# Computational notebook: a minibinder against an RNA-binding protein from Chloroflexota

The target is an RNA-binding protein from Chloroflexota, a bacterial phylum; the chain used here may be only one domain of it. The binder is a 91-residue helical minibinder. Every structure here is a computed model, and whether a change strengthens or weakens binding is likewise a computed prediction that no experiment has checked.

Target sequence: MTFQLTLHLKREHFEQIERGEKEFDFRLKTPYWQKHLINKEYKTIRLLCGYPKRGEKSREMLVRYRGWLPKIILHPHFGKKPVHVFAIRVHDRIQ

Starting binder sequence: GELEKEIIVRVKEKLLERNEIIEPELLDELEEQIAKALFIGIIDEEGIANVFMKFYGLSSKKELIKALGKFFNSFLKVFEEVIEEVKKELQ

Co-folded model of the target and the binder:
């Protein structure tokens, strides 16, 4: 039941992954993401473009779960200050 | 019903378009608060703040404060836009 991680993406990031241009999806190291990522095992990630309706296959993608790396990035939306993130690997596409 | 779910999705999509720092999963956690504002007319500020605090935690206080401010700056306008759109569609 918990072998699939679901990630909602903004359209630009979804399309970058679809085109093979984006290796990682970054998420702030918050309690929400710590709960969903630390000591969790998944087999697949279901990537969703925004909030697709059921049957909108063009707005979803399946990738193999390959874990995450801890990273510090200069996030443009947080005043270009160093922030801790989970860098989730999203390039190993199944479909 | 299905119309109510569609209106909530429309609100979430507009909030994402206006706020690059707001994560979609945060808006999923806010669905009850969004529904209260849209369908009952109650803006549950304490409930909204509680969802933000659970999502971001104390270790991300600066990010929490910025995201919460961006949410409130845009939420009422998005609410008004969606209501106006729905009114026109029902004419």
């Amino acid at each position: 039941m918990t072998f699939q991680l679901t990630l909602h993406l903004k359209r630009e990031h979804f399309e970058q992954i679809e085109r093979g241009e984006k290796e990682f999806d970054f998420r702030l190291k918050t309690p929400y993401w710590q709960k969903h990522l630390i000591n969790k095992e998944y087999k697949t990630i279901r990537l969703l473009c925004g909030y697709p309706k059921r049957g909108e296959k063009s707005r979803e993608m399946l990738v193999r779960y390959r874990g995450w790396l801890p990273k510090i990035i200069l996030h443009p939306h947080f005043g270009k200050k160093p922030v801790h993130v989970f860098a989730i690997r999203v390039h190993d596409r199944i479909q | 019903g299905e119309l109510e779910k569609e209106i909530i999705v429309r609100v979430k999509e507009k909030l994402l378009e206006r706020n690059e720092i707001i994560e979609p999963e945060l808006l999923d956690e806010l669905e009850e608060q969004i529904a209260k504002a849209l369908f009952i007319g109650i803006i549950d500020e304490e409930g909204i703040a509680n969802v933000f605090m659970k999502f971001y935690g104390l270790s991300s206080k600066k990010e929490l404060i910025k995201a919460l401010g961006k949410f409130f700056n845009s939420f009422l306008k998005v609410f008004e836009e969606v209501i106006e759109e729905v009114k026109k569609e029902l004419q």

The site on the target combines strand residues (Thr6 to Leu9, Arg27, Leu28), a short helical stretch (Pro31, Tyr32, Trp33) and loops carrying Lys10, Gly50, Tyr51, Arg59, His77 and Phe78. It is rich in aromatic rings and positive charge.

In the starting model, helix 1 of the binder places Lys12 and Glu13 on the target's Tyr51, and helix 2 places Glu25 by the target's His8, Arg27, Tyr32 and Trp33. The loop between these helices, residues 19 to 23, runs past the target's His77. Each mutant below is built on the baseline, the best design so far, and replaces it only if predicted to bind better.

## 1. Serine in place of Lys12, aspartate in place of Glu25

Lys12, on helix 1 of the binder, lies against the target's Tyr51. Glu25, on helix 2, forms a salt bridge with the target's Arg27, hydrogen-bonds to the backbone of His8 and rests on Tyr32 and Trp33. Predicted binding is far weaker, and the baseline stands. The model finds no reliable placement for this mutant, so its new contacts cannot be read. Aspartate keeps the negative charge but is shorter, and may not reach everything glutamate does.

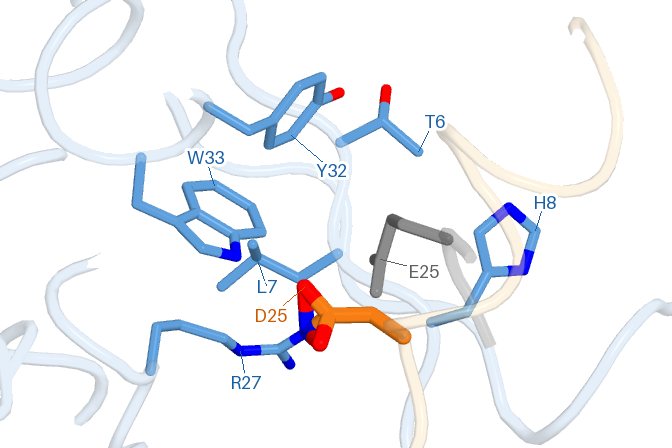
Close-up of aspartate in place of Glu25, with the old side chain gray, the new one orange and the target's Thr6, Leu7, His8, Arg27, Tyr32 and Trp33 blue. In every panel, a dashed line is a polar contact in that particular model; some don't hold up in repeat predictions, and the text doesn't count them.

## 2. Phenylalanine in place of Lys12, arginine in place of Glu23

Lys12 of the binder again starts against the target's Tyr51. Glu23, in the loop before helix 2, hydrogen-bonds to the target's Trp33. This mutant is a much poorer predicted binder and is dropped. With no trustworthy pose, the two effects cannot be separated. One plausible factor is charge: arginine is positive, and this site already holds the target's Arg27.

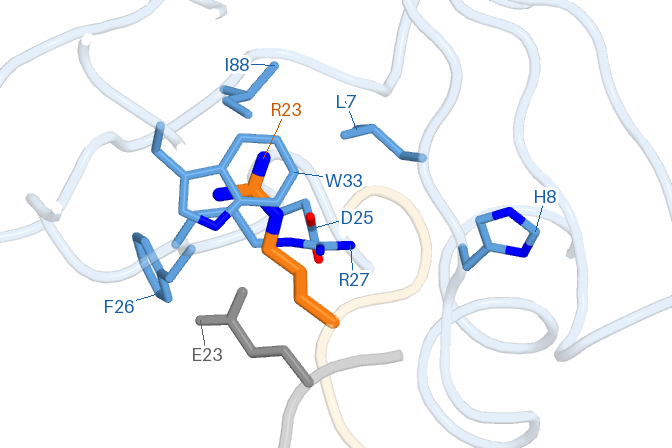
Close-up of arginine in place of Glu23, laid onto the earlier design's pose, with the target's Leu7, His8, Asp25, Phe26, Arg27, Trp33 and Ile88.

## 3. Tyrosine in place of Glu13, leucine in place of Ile21

Glu13, on helix 1 of the binder, pairs with the target's Arg59 and hydrogen-bonds to the backbone of Tyr51, whose side it also covers. Ile21, in the loop, rests on the target's His77. The pair of substitutions is predicted to be strongly harmful, and the baseline is unchanged. The mutant's position on the target is too uncertain to list contacts. Tyrosine has no negative charge to offer Arg59, which may be part of the cost.

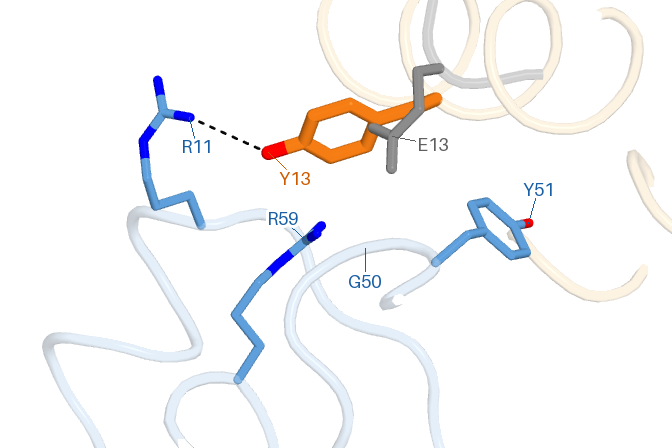
Close-up of tyrosine in place of Glu13, with the target's Arg11, Gly50, Tyr51 and Arg59.

## 4. Methionine in place of Lys12, isoleucine in place of Glu63

Lys12 of the binder touches the target's Tyr51, while Glu63, on helix 4, has no lasting contact with the target. Predicted affinity decreases greatly, so neither substitution is kept. Again no pose is firm enough to interpret. Methionine is a long side chain like lysine but uncharged, so the lost charge may matter; the contacts cannot say what Glu63 contributes.

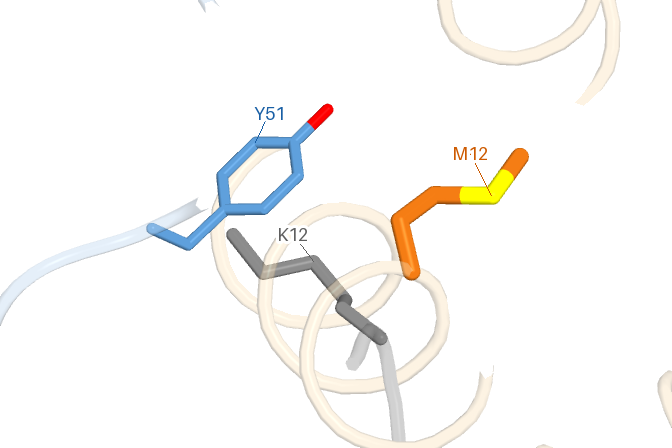
Close-up of methionine in place of Lys12, with the target's Tyr51.

## 5. Valine in place of Lys54, asparagine in place of Ser60

Lys54, on helix 3 of the binder, only grazes the target's Pro31. Ser60, in a loop, has no steady partner on the target. Even so, the mutant is predicted to bind much more weakly, and the baseline remains. The model gives no dependable pose, and the starting contacts do not explain so large a drop.

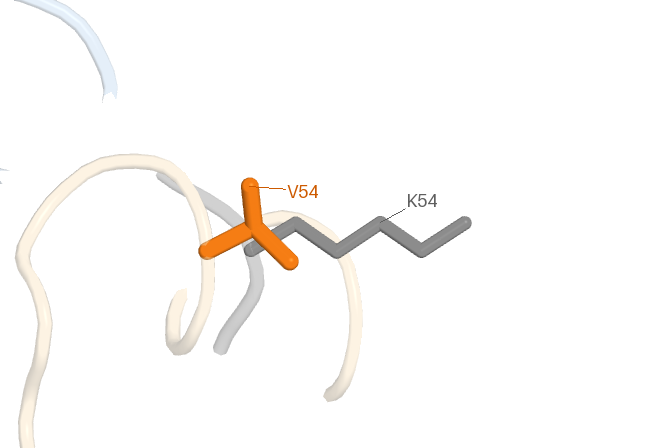
Close-up of valine in place of Lys54, laid onto the earlier design's pose, with no target residue close enough to be drawn.

## 6. Methionine in place of Ile21, arginine in place of Glu25

Ile21 of the binder sits on the target's His77, and Glu25 holds its salt bridge with the target's Arg27 alongside its contacts with His8, Tyr32 and Trp33. Predicted binding is far weaker, and both substitutions are discarded. The new contacts stay unresolved. Arginine at position 25 would bring a positive charge towards the target's own Arg27, a likely source of repulsion.

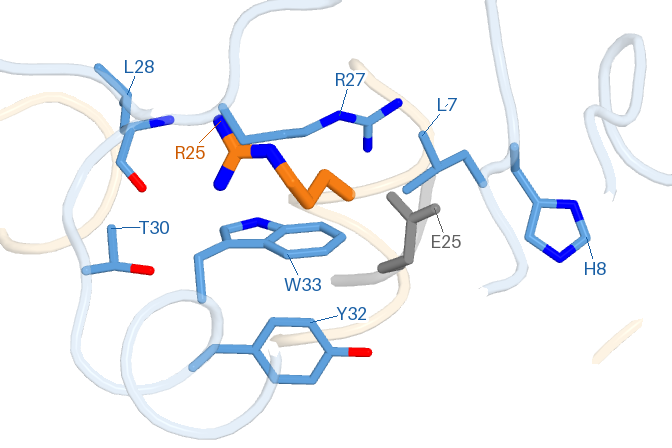
Close-up of arginine in place of Glu25, with the target's Leu7, His8, Arg27, Leu28, Thr30, Tyr32 and Trp33.

## 7. Glycine in place of Ile21, lysine in place of Glu25

The same two binder positions change: Ile21, against the target's His77, and Glu25, paired with the target's Arg27. The result is a much poorer predicted binder, and the baseline holds. No settled pose emerges. Lysine, like arginine, reverses the charge facing Arg27, which probably hurts; what glycine does cannot be isolated here.

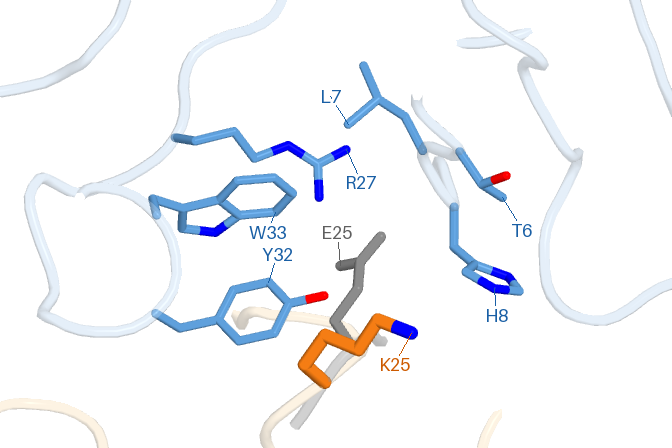
Close-up of lysine in place of Glu25, with the target's Thr6, Leu7, His8, Arg27, Tyr32 and Trp33.

## 8. Asparagine in place of Ile42, lysine in place of Glu81

Ile42 lies in a loop of the binder and Glu81 on helix 4; neither has a lasting contact with the target. Predicted affinity increases, and both substitutions enter the baseline. The new side chains do not touch the target either. Elsewhere, the binder's Leu16 and Ile21 gain backbone hydrogen bonds to the target's Lys10 and His77, and Ile21 reaches Pro76, while Glu20 leaves the side of His77. Any benefit must be indirect, and the contacts do not show how it arises.

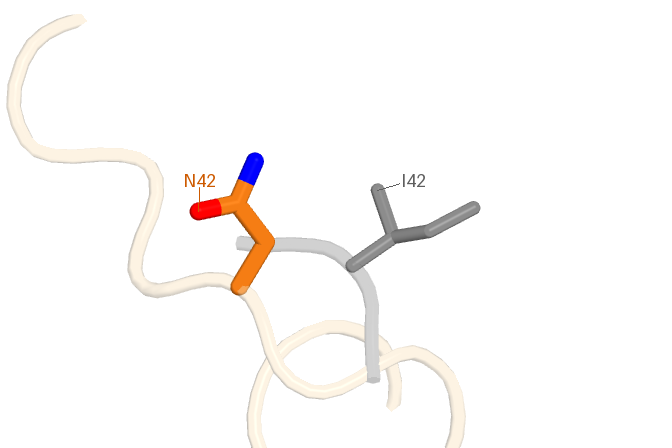
Close-up of asparagine in place of Ile42, with no target residue close enough to be drawn.

## 9. Alanine in place of Glu23, tryptophan in place of Phe71

In the new baseline, the binder's Glu23 lies on the target's Arg27 and Leu28 and hydrogen-bonds to the backbone of Leu28 and to Trp33. Phe71, on helix 4, stacks up against the target's His77. The mutant is predicted to bind much more weakly, so the baseline stays. Ala23 reaches nothing steadily, whereas Trp71 keeps His77 and adds a hydrogen bond to it. Leu16 and Ile21 also lose contacts. Alanine's small, uncharged side chain probably cannot replace glutamate's interactions.

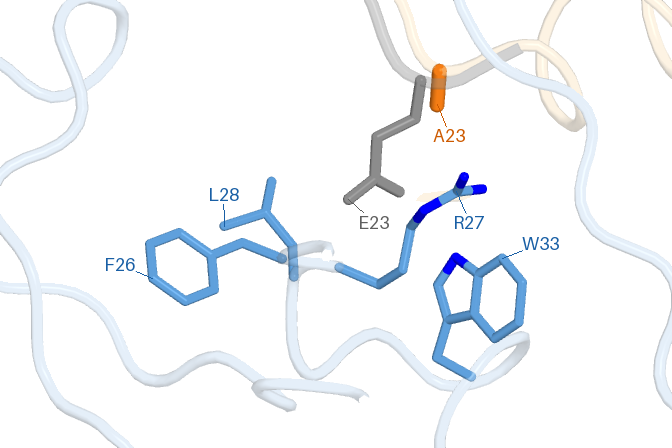
Close-up of alanine in place of Glu23, with the target's Phe26, Arg27, Leu28 and Trp33.

## 10. Arginine in place of Glu25, histidine in place of Tyr56

Glu25 of the binder still bridges to the target's Arg27 and contacts His8, Tyr32 and Trp33. Tyr56, on helix 3, covers the target's Leu28 and Phe78. Together the substitutions are predicted to be severely harmful, and neither is kept. Arg25 holds on to Tyr32, even hydrogen-bonding to it, but loses its other partners; His56 makes only glancing contacts. Placing like charges at Arg25 and the target's Arg27 is a likely part of the problem.

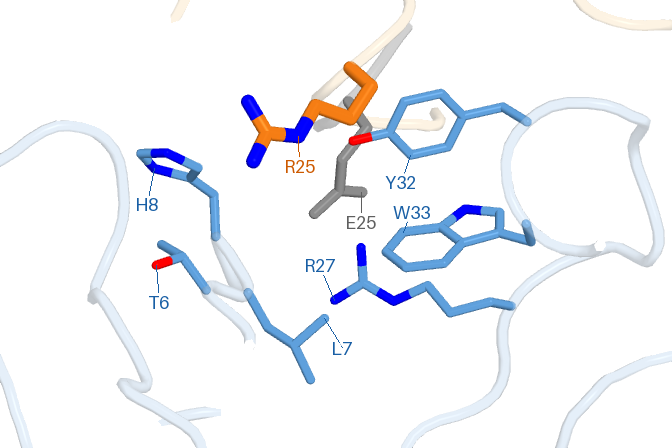
Close-up of arginine in place of Glu25, with the target's Thr6, Leu7, His8, Arg27, Tyr32 and Trp33.

## 11. Arginine in place of Glu13, aspartate in place of Glu20

Glu13 of the binder joins the target's Arg59 in a salt bridge and hydrogen-bonds to the backbone of Tyr51. Glu20, in the loop, makes a backbone hydrogen bond to the target's Lys10. Predicted binding is weaker, and the baseline does not change. Arg13 keeps its contacts with Tyr51 but not the salt bridge, as expected when two positive side chains meet. Asp20 loses its backbone bond, and Ile21 lets go of Pro76 and its backbone bond to His77, so the blame may be shared.

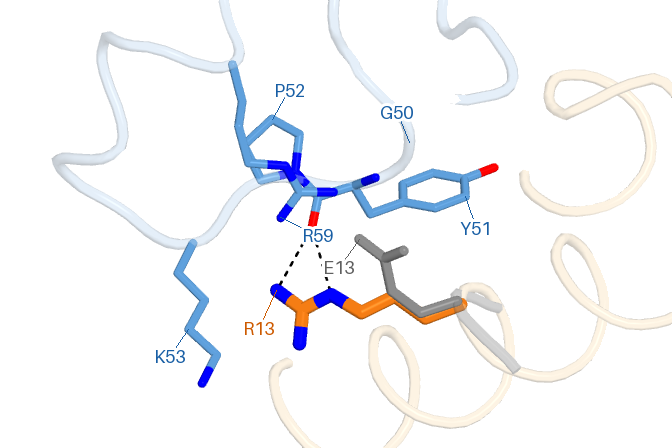
Close-up of arginine in place of Glu13, with the target's Gly50, Tyr51, Pro52, Lys53 and Arg59.

## 12. Isoleucine in place of Asn19, glycine in place of Ile21

Both positions lie in the binder's first loop. Asn19 makes a backbone hydrogen bond to the target's Lys10; Ile21 rests on the target's Pro76 and His77 and hydrogen-bonds to His77 through its backbone. This mutant is a better predicted binder, and both substitutions are carried forward. Ile19 and Gly21 make only marginal contacts, but Glu20 now rests on Pro76 and takes up a backbone bond to His77. Glycine's flexibility may let the loop resettle, though other contacts, from Leu16 and Glu25, are lost and the gain is not fully explained.

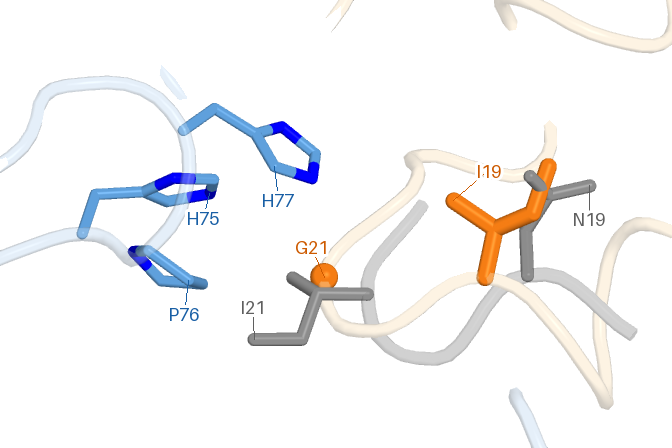
Close-up of glycine in place of Ile21 and isoleucine in place of Asn19, with the target's His75, Pro76 and His77.

## 13. Threonine in place of Glu23, tyrosine in place of Leu68

Glu23 of the binder engages the target's Arg27, Leu28 and Trp33. Leu68, on helix 4, packs between the target's His77 and Phe78. Predicted affinity falls steeply, and the baseline stands. Thr23 finds no stable partner, and Tyr68 keeps Phe78 but not His77. Threonine is shorter than glutamate and uncharged, which probably explains the contacts lost at position 23; the share due to Tyr68 is unknown.

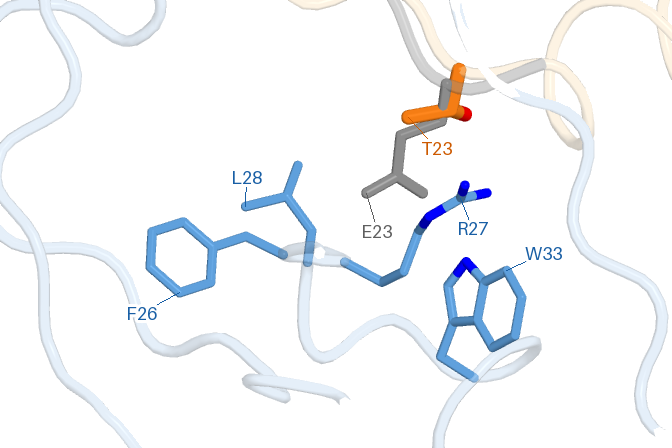
Close-up of threonine in place of Glu23, with the target's Phe26, Arg27, Leu28 and Trp33.

## 14. Asparagine in place of Glu20, lysine in place of Phe71

Glu20 of the binder rests on the target's Pro76 and hydrogen-bonds to His77 through its backbone, while Phe71 lies on His77. The mutant is predicted to bind much more weakly, and both substitutions are rejected. Asn20 touches His77 but loses Pro76 and the backbone bond. Lys71 merely skims His77 and Phe78, perhaps because it has no aromatic ring to set against them.

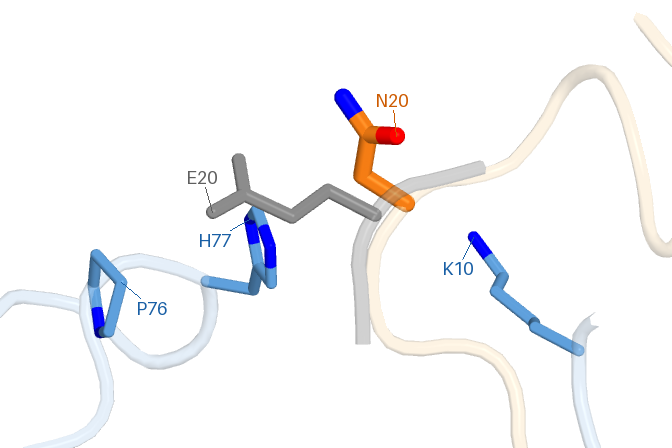
Close-up of asparagine in place of Glu20, with the target's Lys10, Pro76 and His77.

## 15. Methionine in place of Asp28, tyrosine in place of Phe71

Asp28, on helix 2 of the binder, hydrogen-bonds to the target's Tyr51; Phe71 covers the target's His77. Predicted binding is stronger, and both substitutions join the baseline. Met28 gives up the hydrogen bond but lies across His8 and Tyr51, and Tyr71 stays on His77. Leu16 regains Tyr51, and Pro24 reaches Leu9. Methionine's long, apolar side chain plausibly suits the neighboring rings, though the two substitutions are not tested apart.

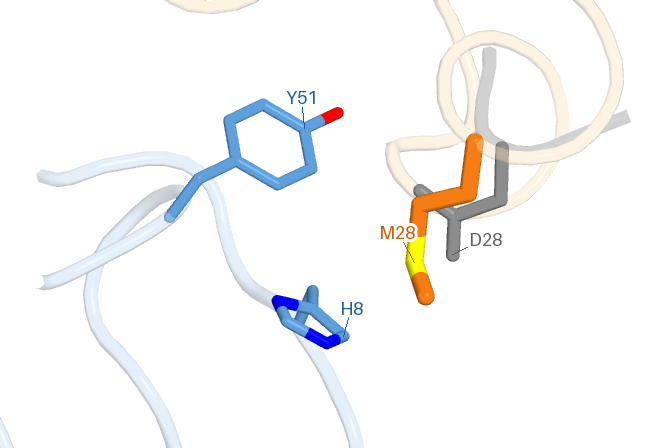
Close-up of methionine in place of Asp28, with the target's His8 and Tyr51.

## 16. Tryptophan in place of Met28, glutamine in place of Tyr71

Met28 of the binder lies on the target's His8 and Tyr51, and Tyr71 on the target's His77. The pair is predicted to be very harmful, so the baseline keeps methionine and tyrosine. Trp28 retains both of its neighbors. Gln71 hydrogen-bonds to the backbone of His77 but no longer covers its side chain, and Leu68 leaves His77 too. Losing the aromatic ring at position 71 is a reasonable suspect, though tryptophan's bulk may also contribute.

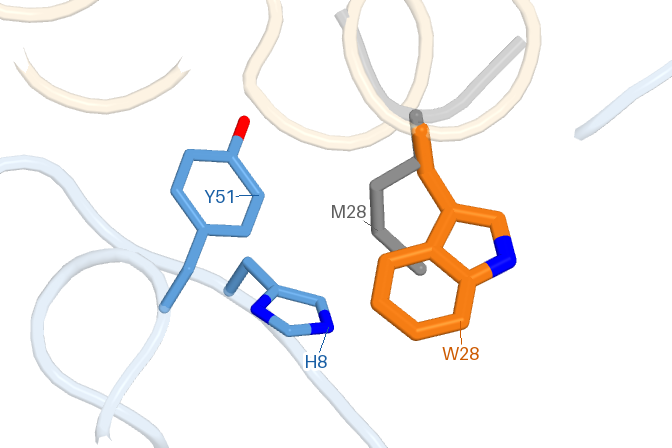
Close-up of tryptophan in place of Met28, with the target's His8 and Tyr51.

## 17. Methionine in place of Leu16, arginine in place of Glu25

Leu16, on helix 1 of the binder, packs against the target's Lys10 and Tyr51. Glu25 keeps its salt bridge with the target's Arg27 and its contacts with His8, Tyr32 and Trp33. This is a far poorer predicted binder, and the baseline is retained. Met16 keeps Tyr51 but exchanges Lys10 for Leu9, a modest shift. Arg25 is left with Tyr32 alone, consistent with repulsion from Arg27.

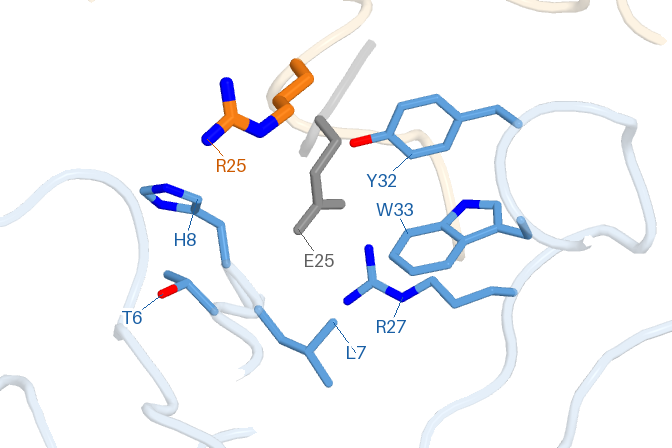
Close-up of arginine in place of Glu25, with the target's Thr6, Leu7, His8, Arg27, Tyr32 and Trp33.

## 18. Lysine in place of Ile22, isoleucine in place of Tyr71

Ile22, in the binder's first loop, just brushes the target's His77, which Tyr71 covers more fully. Predicted affinity decreases, and neither substitution is adopted. Lys22 has no steady contact, and Ile71 moves its packing from His77 to Phe78. Glu20 and Leu68 also lose their hold on His77. Isoleucine is apolar but not aromatic, which may make it a weaker partner for the histidine.

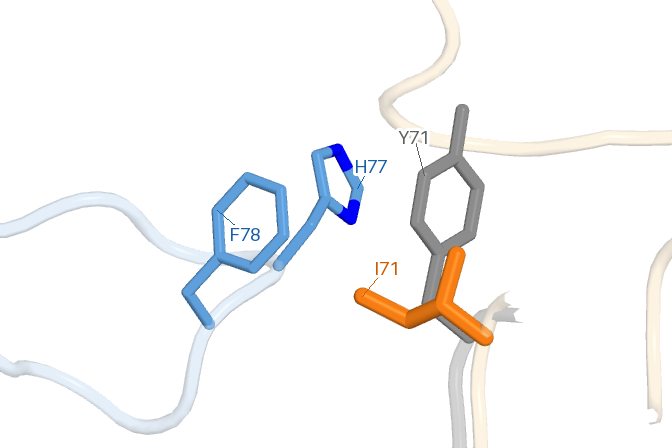
Close-up of isoleucine in place of Tyr71, with the target's His77 and Phe78.

## 19. Isoleucine in place of Lys12, serine in place of Ile19

Lys12 of the binder lies on the target's Tyr51, and Ile19 makes a backbone hydrogen bond to the target's Lys10. The mutant is predicted to bind much more weakly, and the baseline survives. Ile12 still packs on Tyr51, so that contact alone does not account for the loss; the missing positive charge may matter. Ser19 drops its backbone bond to Lys10, and Pro24 loses Leu9 and Tyr51.

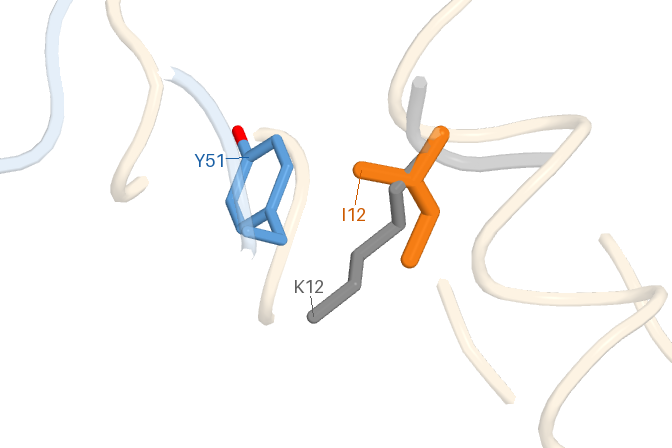
Close-up of isoleucine in place of Lys12, with the target's Tyr51.

## The final design

The overall best is the baseline set by the Met28 and Tyr71 mutant, which also carries Ile19, Gly21, Asn42 and Lys81. It is predicted to bind far more tightly than the starting design, with a confidently modelled interface.

Final binder sequence: GELEKEIIVRVKEKLLERIEGIEPELLMELEEQIAKALFIGNIDEEGIANVFMKFYGLSSKKELIKALGKYFNSFLKVFEKVIEEVKKELQ

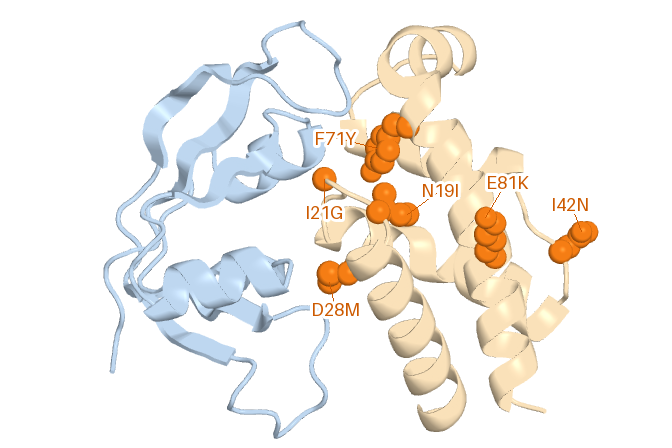
The whole final complex, with the target pale blue, the binder pale orange and the side chains that differ from the start shown as orange spheres.

## What this target wants from a binder

The predictions favor acidic side chains facing the target's positive charges. Glu25 is the clearest case: aspartate, lysine and arginine all accompany large predicted losses, which points to both negative charge and length. Glu13, opposite Arg59, and Glu23, beside Arg27, Leu28 and Trp33, also look worth keeping. Because every substitution came with a partner, these remain strong suspicions rather than isolated effects.

Around the target's Tyr51, the predictions favor Lys12, Leu16 and Met28. Serine, phenylalanine, methionine and isoleucine at position 12 all coincide with much weaker predicted binding, even though isoleucine keeps the contact. At the target's His77, an aromatic side chain at position 71 is favored, with tyrosine in the final design; lysine, glutamine and isoleucine do worse in their pairings. Tryptophan there was tried only alongside the loss of Glu23, so it remains open.

The first loop seems to work largely through its backbone, at Ile19 and Glu20. Glycine at position 21 appears in both a weaker and a stronger mutant, so its value depends on its company.

What to avoid, above all, is positive charge near Arg27 and Arg59, or short side chains where Glu23 and Glu25 reach across. Positions away from the interface deserve care too: changes at 42 and 81 together improve the prediction, and changes at 54 and 60 together damage it, without contacts that explain either.